# Substitutions in a nanobody modelled against a Thiocapsa rosea protein

The target was a UDP binding domain-containing protein from Thiocapsa rosea.

Target sequence: MLNNSIGVCNSRVLVLGFAFKENCPDLRNTRVIDIIQALREYNIAVDCYDPWIDRTEAKQEYGLDCLPEAPAPGSYDAVILAVAHRDFIAMGATGIRNWAKPTSILYDVKSVLPVGSVDGRL

Starting nanobody, numbered sequentially along the chain: QVQLQESGGGLVQPGGSLRLSCAASGSISDFYALGWYRQPPGKQREWVATITRDGYPAYADSVKGRFAISRDNAKNTVYLQMNDLKPEDTAVYYCNAEGERRNSWGQGTQVTVSS

Backbone model:
Amino acid sequence: MLNNSIGVCNSRVLVLGFAFKENCPDLRNTRVIDIIQALREYNIAVDCYDPWIDRTEAKQEYGLDCLPEAPAPGSYDAVILAVAHRDFIAMGATGIRNWAKPTSILYDVKSVLPVGSVDGRL
Amino acid sequence: QVQLQESGGGLVQPGGSLRLSCAASGSISDFYALGWYRQPPGKQREWVATITRDGYPAYADSVKGRFAISRDNAKNTVYLQMNDLKPEDTAVYYCNAEGERRNSWGQGTQVTVSS
């Protein structure tokens, strides 16, 4: 079985959520930075989108340039739902996958999406 | 698998309104998310609006404040009220129902916003 992150050096990954917890703008003690840093150690291109957080604070406190707006459709090889903001829950797996390529991988870290709709949970 | 049928599309001038309907062949109360997607000419399909089982709506930034999604479980229908339409809203609009094990799509309805 091939790794779901096949072509690690060429992969683009979208991480959804950066806040410490869902439905909150608080960045203090977020563990999402650890996920992002781990991916980047494999030379994976990682973007992060969180509509709740202050992007200036994320840059100042963590050195992370979060996306200013939702990305274009079909942009990513994989999507990681790291923080279960209600914005993301309401989109559902179908809406989230719309940001990714047709053969993409969706990881549901928080186990909040339908089991049959995701490829993995961390 | 539930069948979905969109209606209410058409030609409208900028600033106008349309109401799309999506009729399901069976109960929509079991679906995790119900929503609308659109495919503009020459572009990939994009998310427009979704409403959860418990009635929580979410919208793409490009339509927020202009579009309203609603559901009527008794009629097995999802609606999209589109106000203040712009030429960039021109697309084929698709209804989607996401369930625990299956994902259903309608055939699409054309919306054209042109002066």

All structures and outcomes here came from prediction rather than measurement, and real binding may differ.

1. The first design combined E98L and G99I in the nanobody's CDR3. Glu98 had rested against target Gly92 and Ala93 and hydrogen-bonded to Ala93 and Thr94, while Gly99 only grazed target Pro114. The pair was predicted to be deleterious, so the starting nanobody remained the incumbent, the best design so far. No reliable binding pose emerged. Leucine cannot make glutamate's side-chain hydrogen bonds, and isoleucine restricts a backbone that glycine leaves flexible; either could have been responsible.

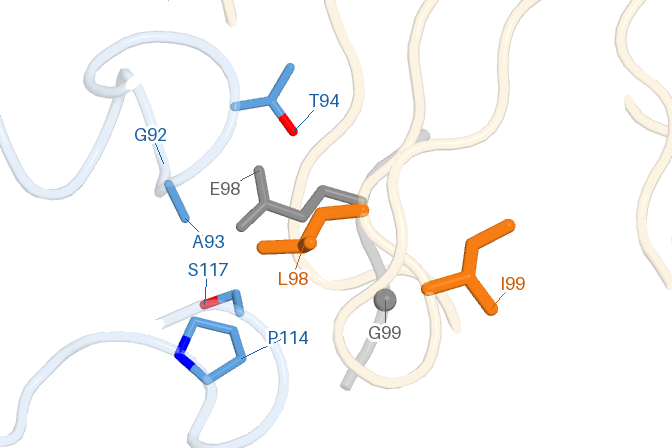
E98L and G99I, overlaid on the earlier pose near target Gly92, Ala93, Thr94 and Pro114, with old side chains gray, new ones orange and target residues blue. Each close-up shows one of several predicted models, with close polar atoms joined by dashes; the text goes by what most predictions agree on, which may be fewer bonds.

2. Next came A33D in CDR1, where alanine had lightly brushed target Ala90. Predicted affinity decreased, and the substitution was dropped. The model could not place this nanobody with confidence. A carboxylate is costly to strip of water, and this largely nonpolar patch probably offered nothing in return.

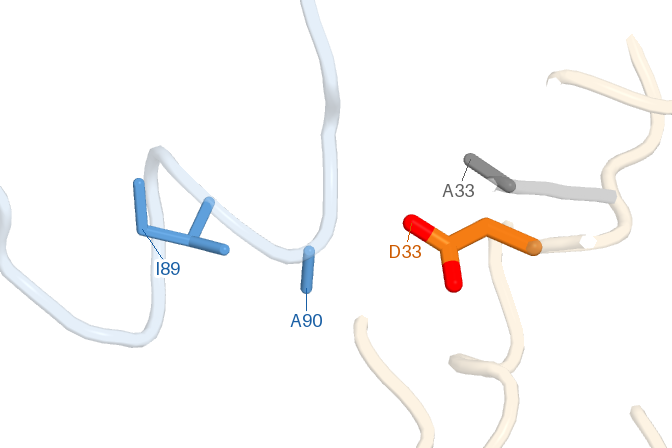
A33D beside target Ile89 and Ala90.

3. T52I replaced a CDR2 threonine that lay against Ala90, in a helix of the target. This design was expected to be a stronger binder and became the incumbent. Ile52 reached both Ile89 and Ala90 of the target. Nearby, the nanobody's Thr50 gained a hydrogen bond to the backbone of target Met91, while its Tyr56 lost contact with Ala90. Exchanging a hydroxyl for more hydrocarbon plausibly suited these nonpolar side chains.

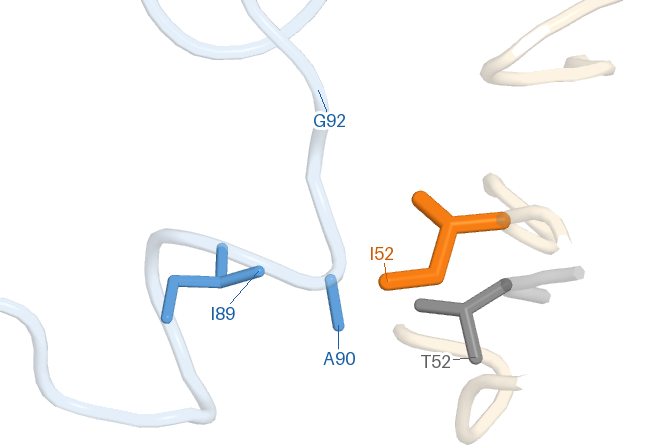
T52I with target Ile89, Ala90 and Gly92.

4. E100N and R101Y changed neighboring positions in CDR3. Glu100 had hydrogen-bonded to the backbone of target Gly116, and Arg101 had no consistent partner on the target. The calculation favored the pair, and both were carried forward. Asn100 bonded to the backbone of target Val115. Tyr101 lay against Val115 and Gly116 and formed a main-chain hydrogen bond with Val115, while the nanobody's Glu98 picked up target Pro114. The neutral residues seemed to fit this uncharged target loop more closely, although this design could not divide the credit.

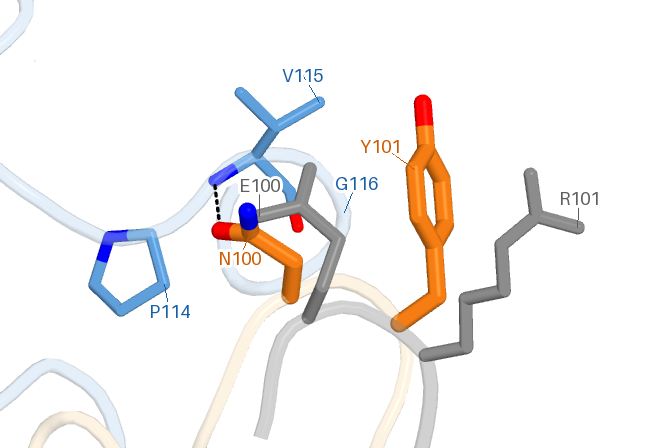
E100N and R101Y alongside target Pro114, Val115 and Gly116.

5. G99R was then paired with Y101A. Gly99 had sat at the edge of contact with target Pro114 and Val115, and the new Tyr101 had covered Val115 and Gly116. Predicted affinity fell sharply, leaving design 4 as the incumbent. No dependable pose was found. Removing the ring and inserting a long, charged side chain could each have unsettled CDR3.

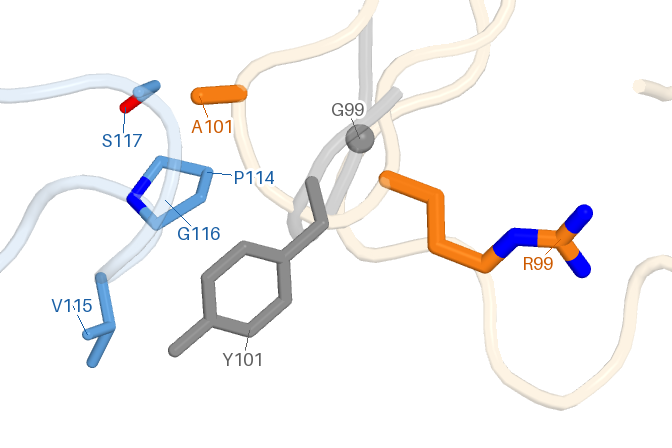
G99R and Y101A near target Pro114, Val115, Gly116 and Ser117.

6. Y56T altered the CDR2 tyrosine that leaned on target Arg86. It was predicted to be highly damaging and was not kept. Thr56 merely skimmed target Ala90, with no hold on Arg86. An aromatic face can lie along an arginine and interact with its positive charge, whereas threonine keeps a hydroxyl but probably lacked the necessary reach and surface.

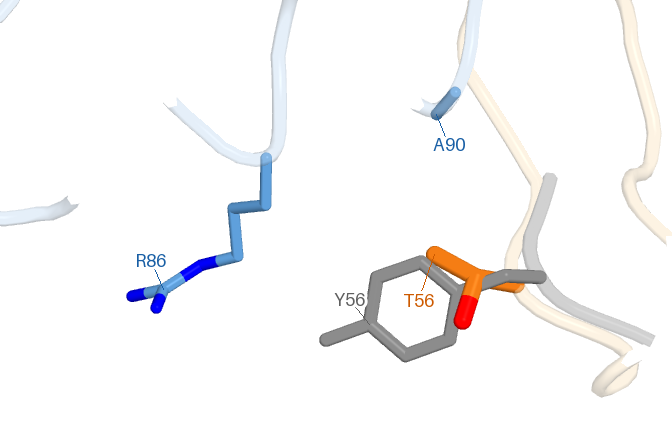
Y56T with target Arg86 and Ala90.

7. This design joined T50I in CDR2 with Y101F in CDR3. Thr50 had touched target Ala90 and Met91 and hydrogen-bonded to the Met91 backbone; Tyr101 had lain on target Val115 and Gly116. The calculation strongly disfavored the combination, and the incumbent stood. The pose was too uncertain to interpret. Both substitutions removed a hydroxyl, and that of Thr50 had an evident partner, making its loss a plausible but unproven cause.

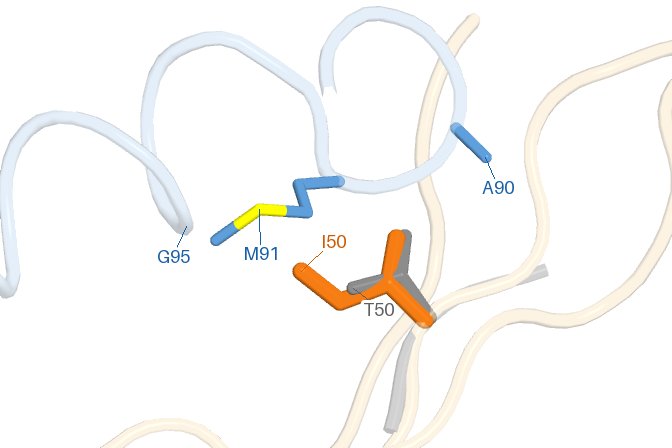
T50I, overlaid on the earlier pose near target Ala90, Met91 and Gly95.

8. I52V and A58Y changed CDR2 residues that both rested on target Ala90 in the incumbent. The result was expected to be a much weaker binder and was set aside. It had no convincing docked arrangement. Valine may have given up useful nonpolar contact, or tyrosine may have been too large for the space alanine occupied against the helix.

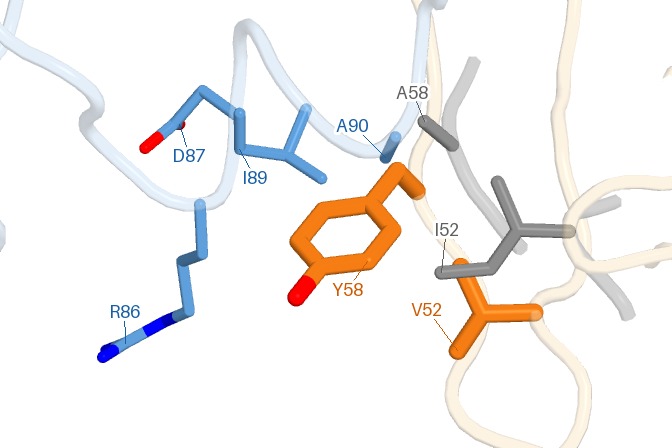
I52V and A58Y near target Arg86, Asp87, Ile89 and Ala90.

9. In CDR1, Y32M replaced a tyrosine that hydrogen-bonded to the backbone of target Ile89 and contacted Gly92 and Pro114. The substitution was predicted to be deleterious, so tyrosine stayed. Met32 retained only the Pro114 contact. CDR3 also adjusted: Asn100 gained a main-chain hydrogen bond with target Gly116, and Tyr101 lost its own with Val115. A flexible methionine apparently could not bridge the target's helix and loop as tyrosine had.

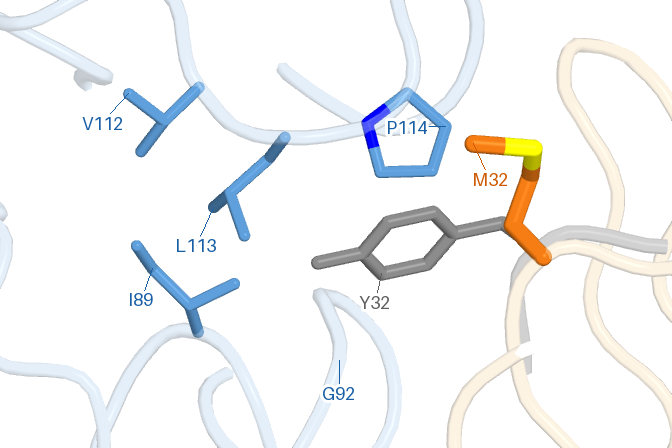
Y32M among target Ile89, Gly92, Leu113 and Pro114.

10. Y56I returned to the nanobody tyrosine lying against target Arg86. Predicted affinity dropped steeply, and the incumbent was unchanged. The model settled on no clear pose. With both threonine and isoleucine tested alone here, neither a hydroxyl nor aliphatic bulk appeared sufficient, which pointed to the reach and flat face of the ring.

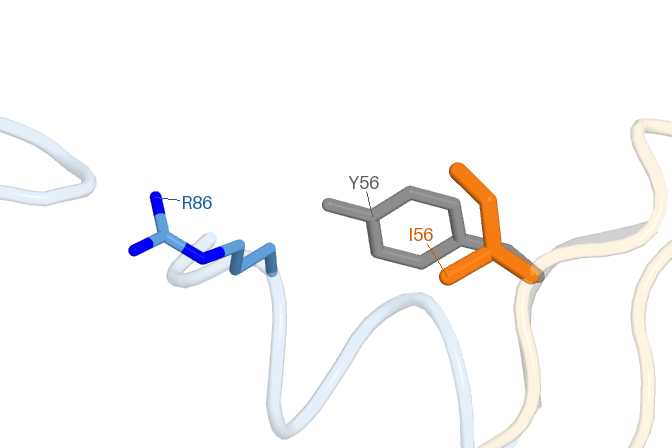
Y56I beside target Arg86.

11. T50V came together with G99D. Thr50 had supplied contact with target Ala90 and Met91 and a hydrogen bond to the latter's backbone, while Gly99 had just brushed target Pro114 and Val115. The pair was predicted to be very damaging, and neither was retained. No trustworthy complex resulted. Valine matches threonine's shape without its hydroxyl, again suggesting a role for that group, but a new charge beside the nonpolar target loop could equally have been the cause.

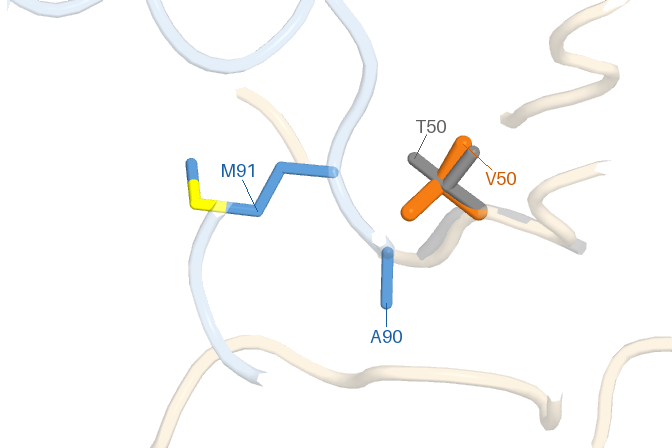
T50V, overlaid on the earlier pose beside target Ala90 and Met91.

12. The substitutions Y32S and G99P involved CDR1 and CDR3. Tyr32 had linked target Ile89, Gly92 and Pro114, and Gly99 had made glancing contact with Pro114 and Val115. This design was heavily disfavored by the calculation and was discarded. Its placement remained unresolved. Serine was probably too short to span the same surface, and proline may have forced an unsuitable bend into CDR3.

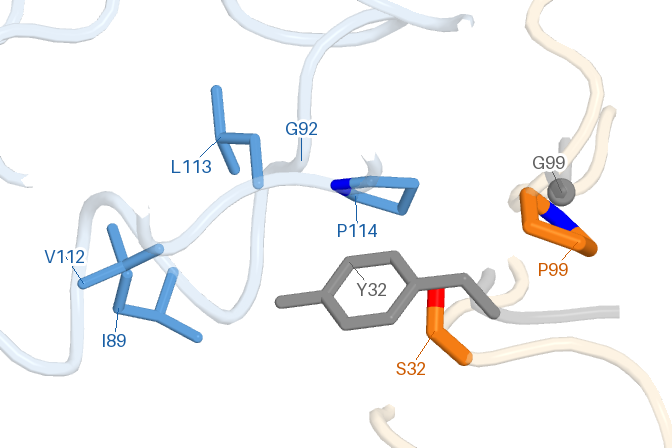
Y32S and G99P near target Ile89, Gly92, Leu113 and Pro114.

13. I52V appeared again, now with Y101I. Ile52 had been seated on target Ala90, and Tyr101 on Val115 and Gly116, with its main-chain bond to Val115. A far weaker binder was expected, and design 4 remained the incumbent. There was no credible pose to inspect. Both replacements were hydrophobic, so size and shape may have mattered beyond hydrophobicity, though neither was tested alone.

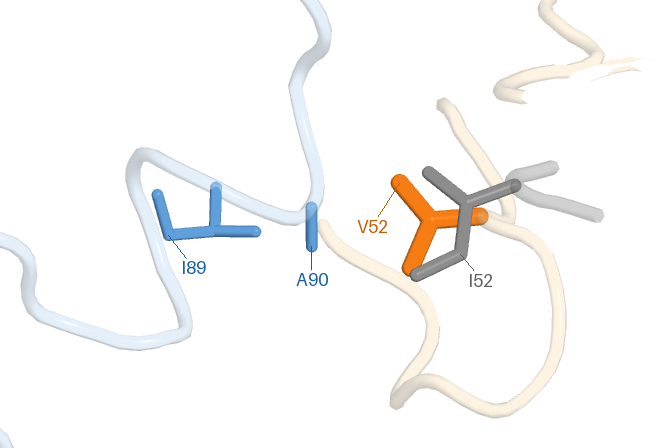
I52V with target Ile89 and Ala90.

14. G99E and Y101F both fell in CDR3, where Gly99 had grazed target Pro114 and Val115 and Tyr101 had covered Val115 and Gly116. The combination was predicted to be strongly deleterious and was not adopted. The model could not position it reliably. Glutamate may have crowded the loop or buried a charge. Because Y101F had only appeared with other changes, the value of the tyrosine hydroxyl remained unknown.

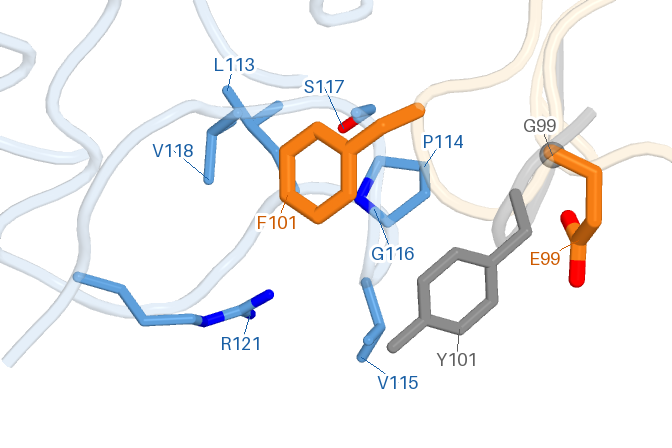
G99E and Y101F, overlaid on the earlier pose near target Pro114, Val115, Gly116 and Ser117.

15. Y101R restored the original arginine in place of the tyrosine on target Val115 and Gly116, while keeping Asn100. Predicted affinity decreased, so Tyr101 was retained. Arg101 made only marginal contact with Gly116, the main-chain bond to Val115 disappeared, and the nanobody's Glu98 lost target Pro114. This reversion isolated a contribution from tyrosine, whose ring probably held CDR3 close enough for the backbones to pair.

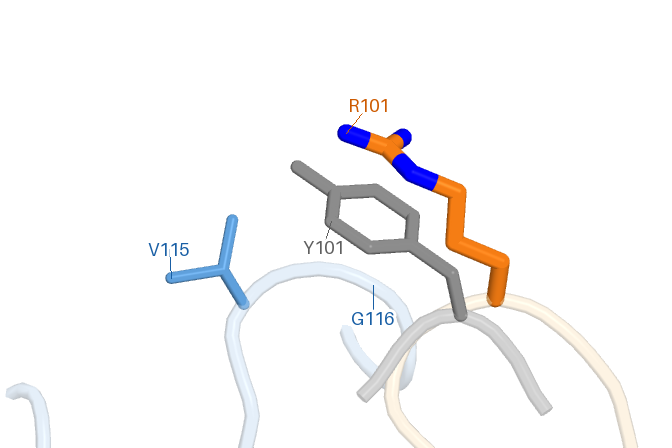
Y101R beside target Val115 and Gly116.

16. N100L exchanged the CDR3 asparagine that hydrogen-bonded to the backbone of target Val115. The calculation disfavored it by a wide margin, and asparagine stayed. No well-defined pose was obtained. Leucine is similar in size but has no amide, so this position seemed to need a polar group for the target's backbone, despite the nonpolar side chains nearby.

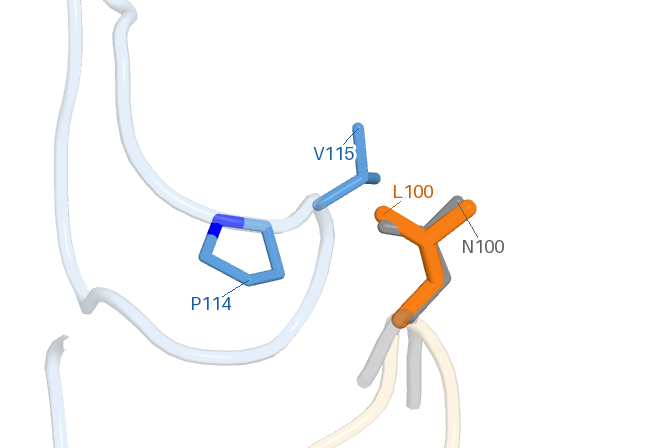
N100L, overlaid on the earlier pose near target Pro114 and Val115.

17. F31I and A33I were made together in CDR1. Phe31 had no persistent target contact, and Ala33 only skimmed target Gly92 in the incumbent. The pair was predicted to be advantageous and became the new incumbent. Ile31 still made no steady contact, but Ile33 reached target Pro114. The nanobody's Tyr32 gave up Gly92 and its hydrogen bond to Ile89, Thr50 traded packing against target Ala90 for a bond to that residue's backbone, and framework Asp61 came near the like-charged target Glu69. Added nonpolar contact at position 33 plausibly outweighed the costs, but an indirect effect of F31I could not be excluded.

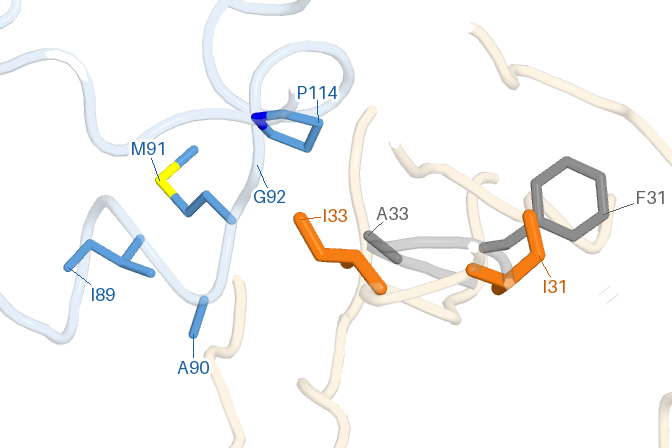
F31I and A33I near target Ile89, Ala90, Gly92 and Pro114.

18. P57L in CDR2 was combined with Y101K in CDR3. Pro57 had lightly touched target Ala90, while Tyr101 lay on Val115 and Gly116 and bonded to the Val115 backbone. Predicted affinity decreased greatly, and the incumbent held. Neither new residue kept a steady target contact. In the framework, Gln44 lost its packing and hydrogen bond with target Pro73, and Trp47 lost target Gly95. Lysine, like arginine, probably replaced the ring poorly, though removing proline may also have disturbed the fit.

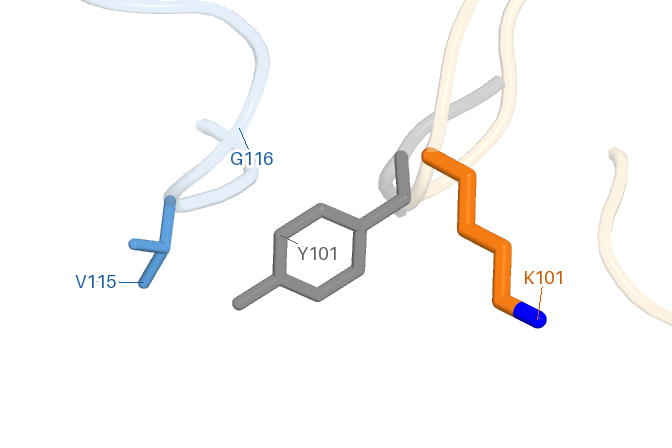
Y101K with target Val115 and Gly116.

The best design overall was design 17, carrying F31I, A33I, T52I, E100N and R101Y. It was expected to be a much stronger binder than the starting nanobody, with moderate confidence in the modelled interface.

Final sequence: QVQLQESGGGLVQPGGSLRLSCAASGSISDIYILGWYRQPPGKQREWVATIIRDGYPAYADSVKGRFAISRDNAKNTVYLQMNDLKPEDTAVYYCNAEGNYRNSWGQGTQVTVSS

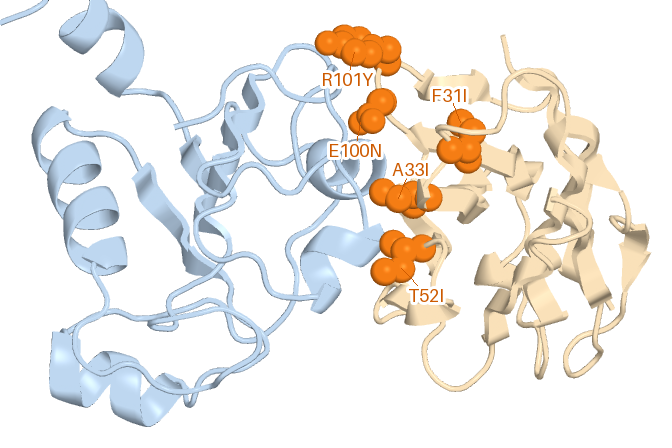
The final complex, with the target pale blue, the nanobody pale orange and side chains that differ from the start as orange spheres.

The predictions favored a nanobody that covered the target's helical surface from Arg86 to Asn98 and also held its Pro114 to Gly116 loop. On the helical side, they preferred an aromatic Tyr56 against target Arg86 and a hydrophobic Ile52 against Ala90, with the small, polar Thr50 bonding to the backbone. The nanobody's Glu98 and Asn103 hydrogen-bonded to target Thr94, while framework Tyr37, Arg45, Trp47 and Trp105 engaged target Met91, Thr94, Gly95 and Asn98. Of these CDR3 and framework residues, only Glu98 was varied, and never alone.

At the target loop, the calculation favored Tyr32 and the nonpolar Ile33 against Pro114, the latter introduced together with Ile31. It also favored the hydrogen-bonding Asn100 at the Val115 backbone and the ring of Tyr101 over Val115 and Gly116.

The clearest changes to avoid, according to the predictions, were short nonaromatic side chains at nanobody position 56, methionine at 32, aspartate at 33, leucine at 100 and arginine at 101. Every design that replaced Gly99 or Thr50 was also disfavored, but each carried another substitution, so keeping those residues was a prudent choice rather than a demonstrated requirement.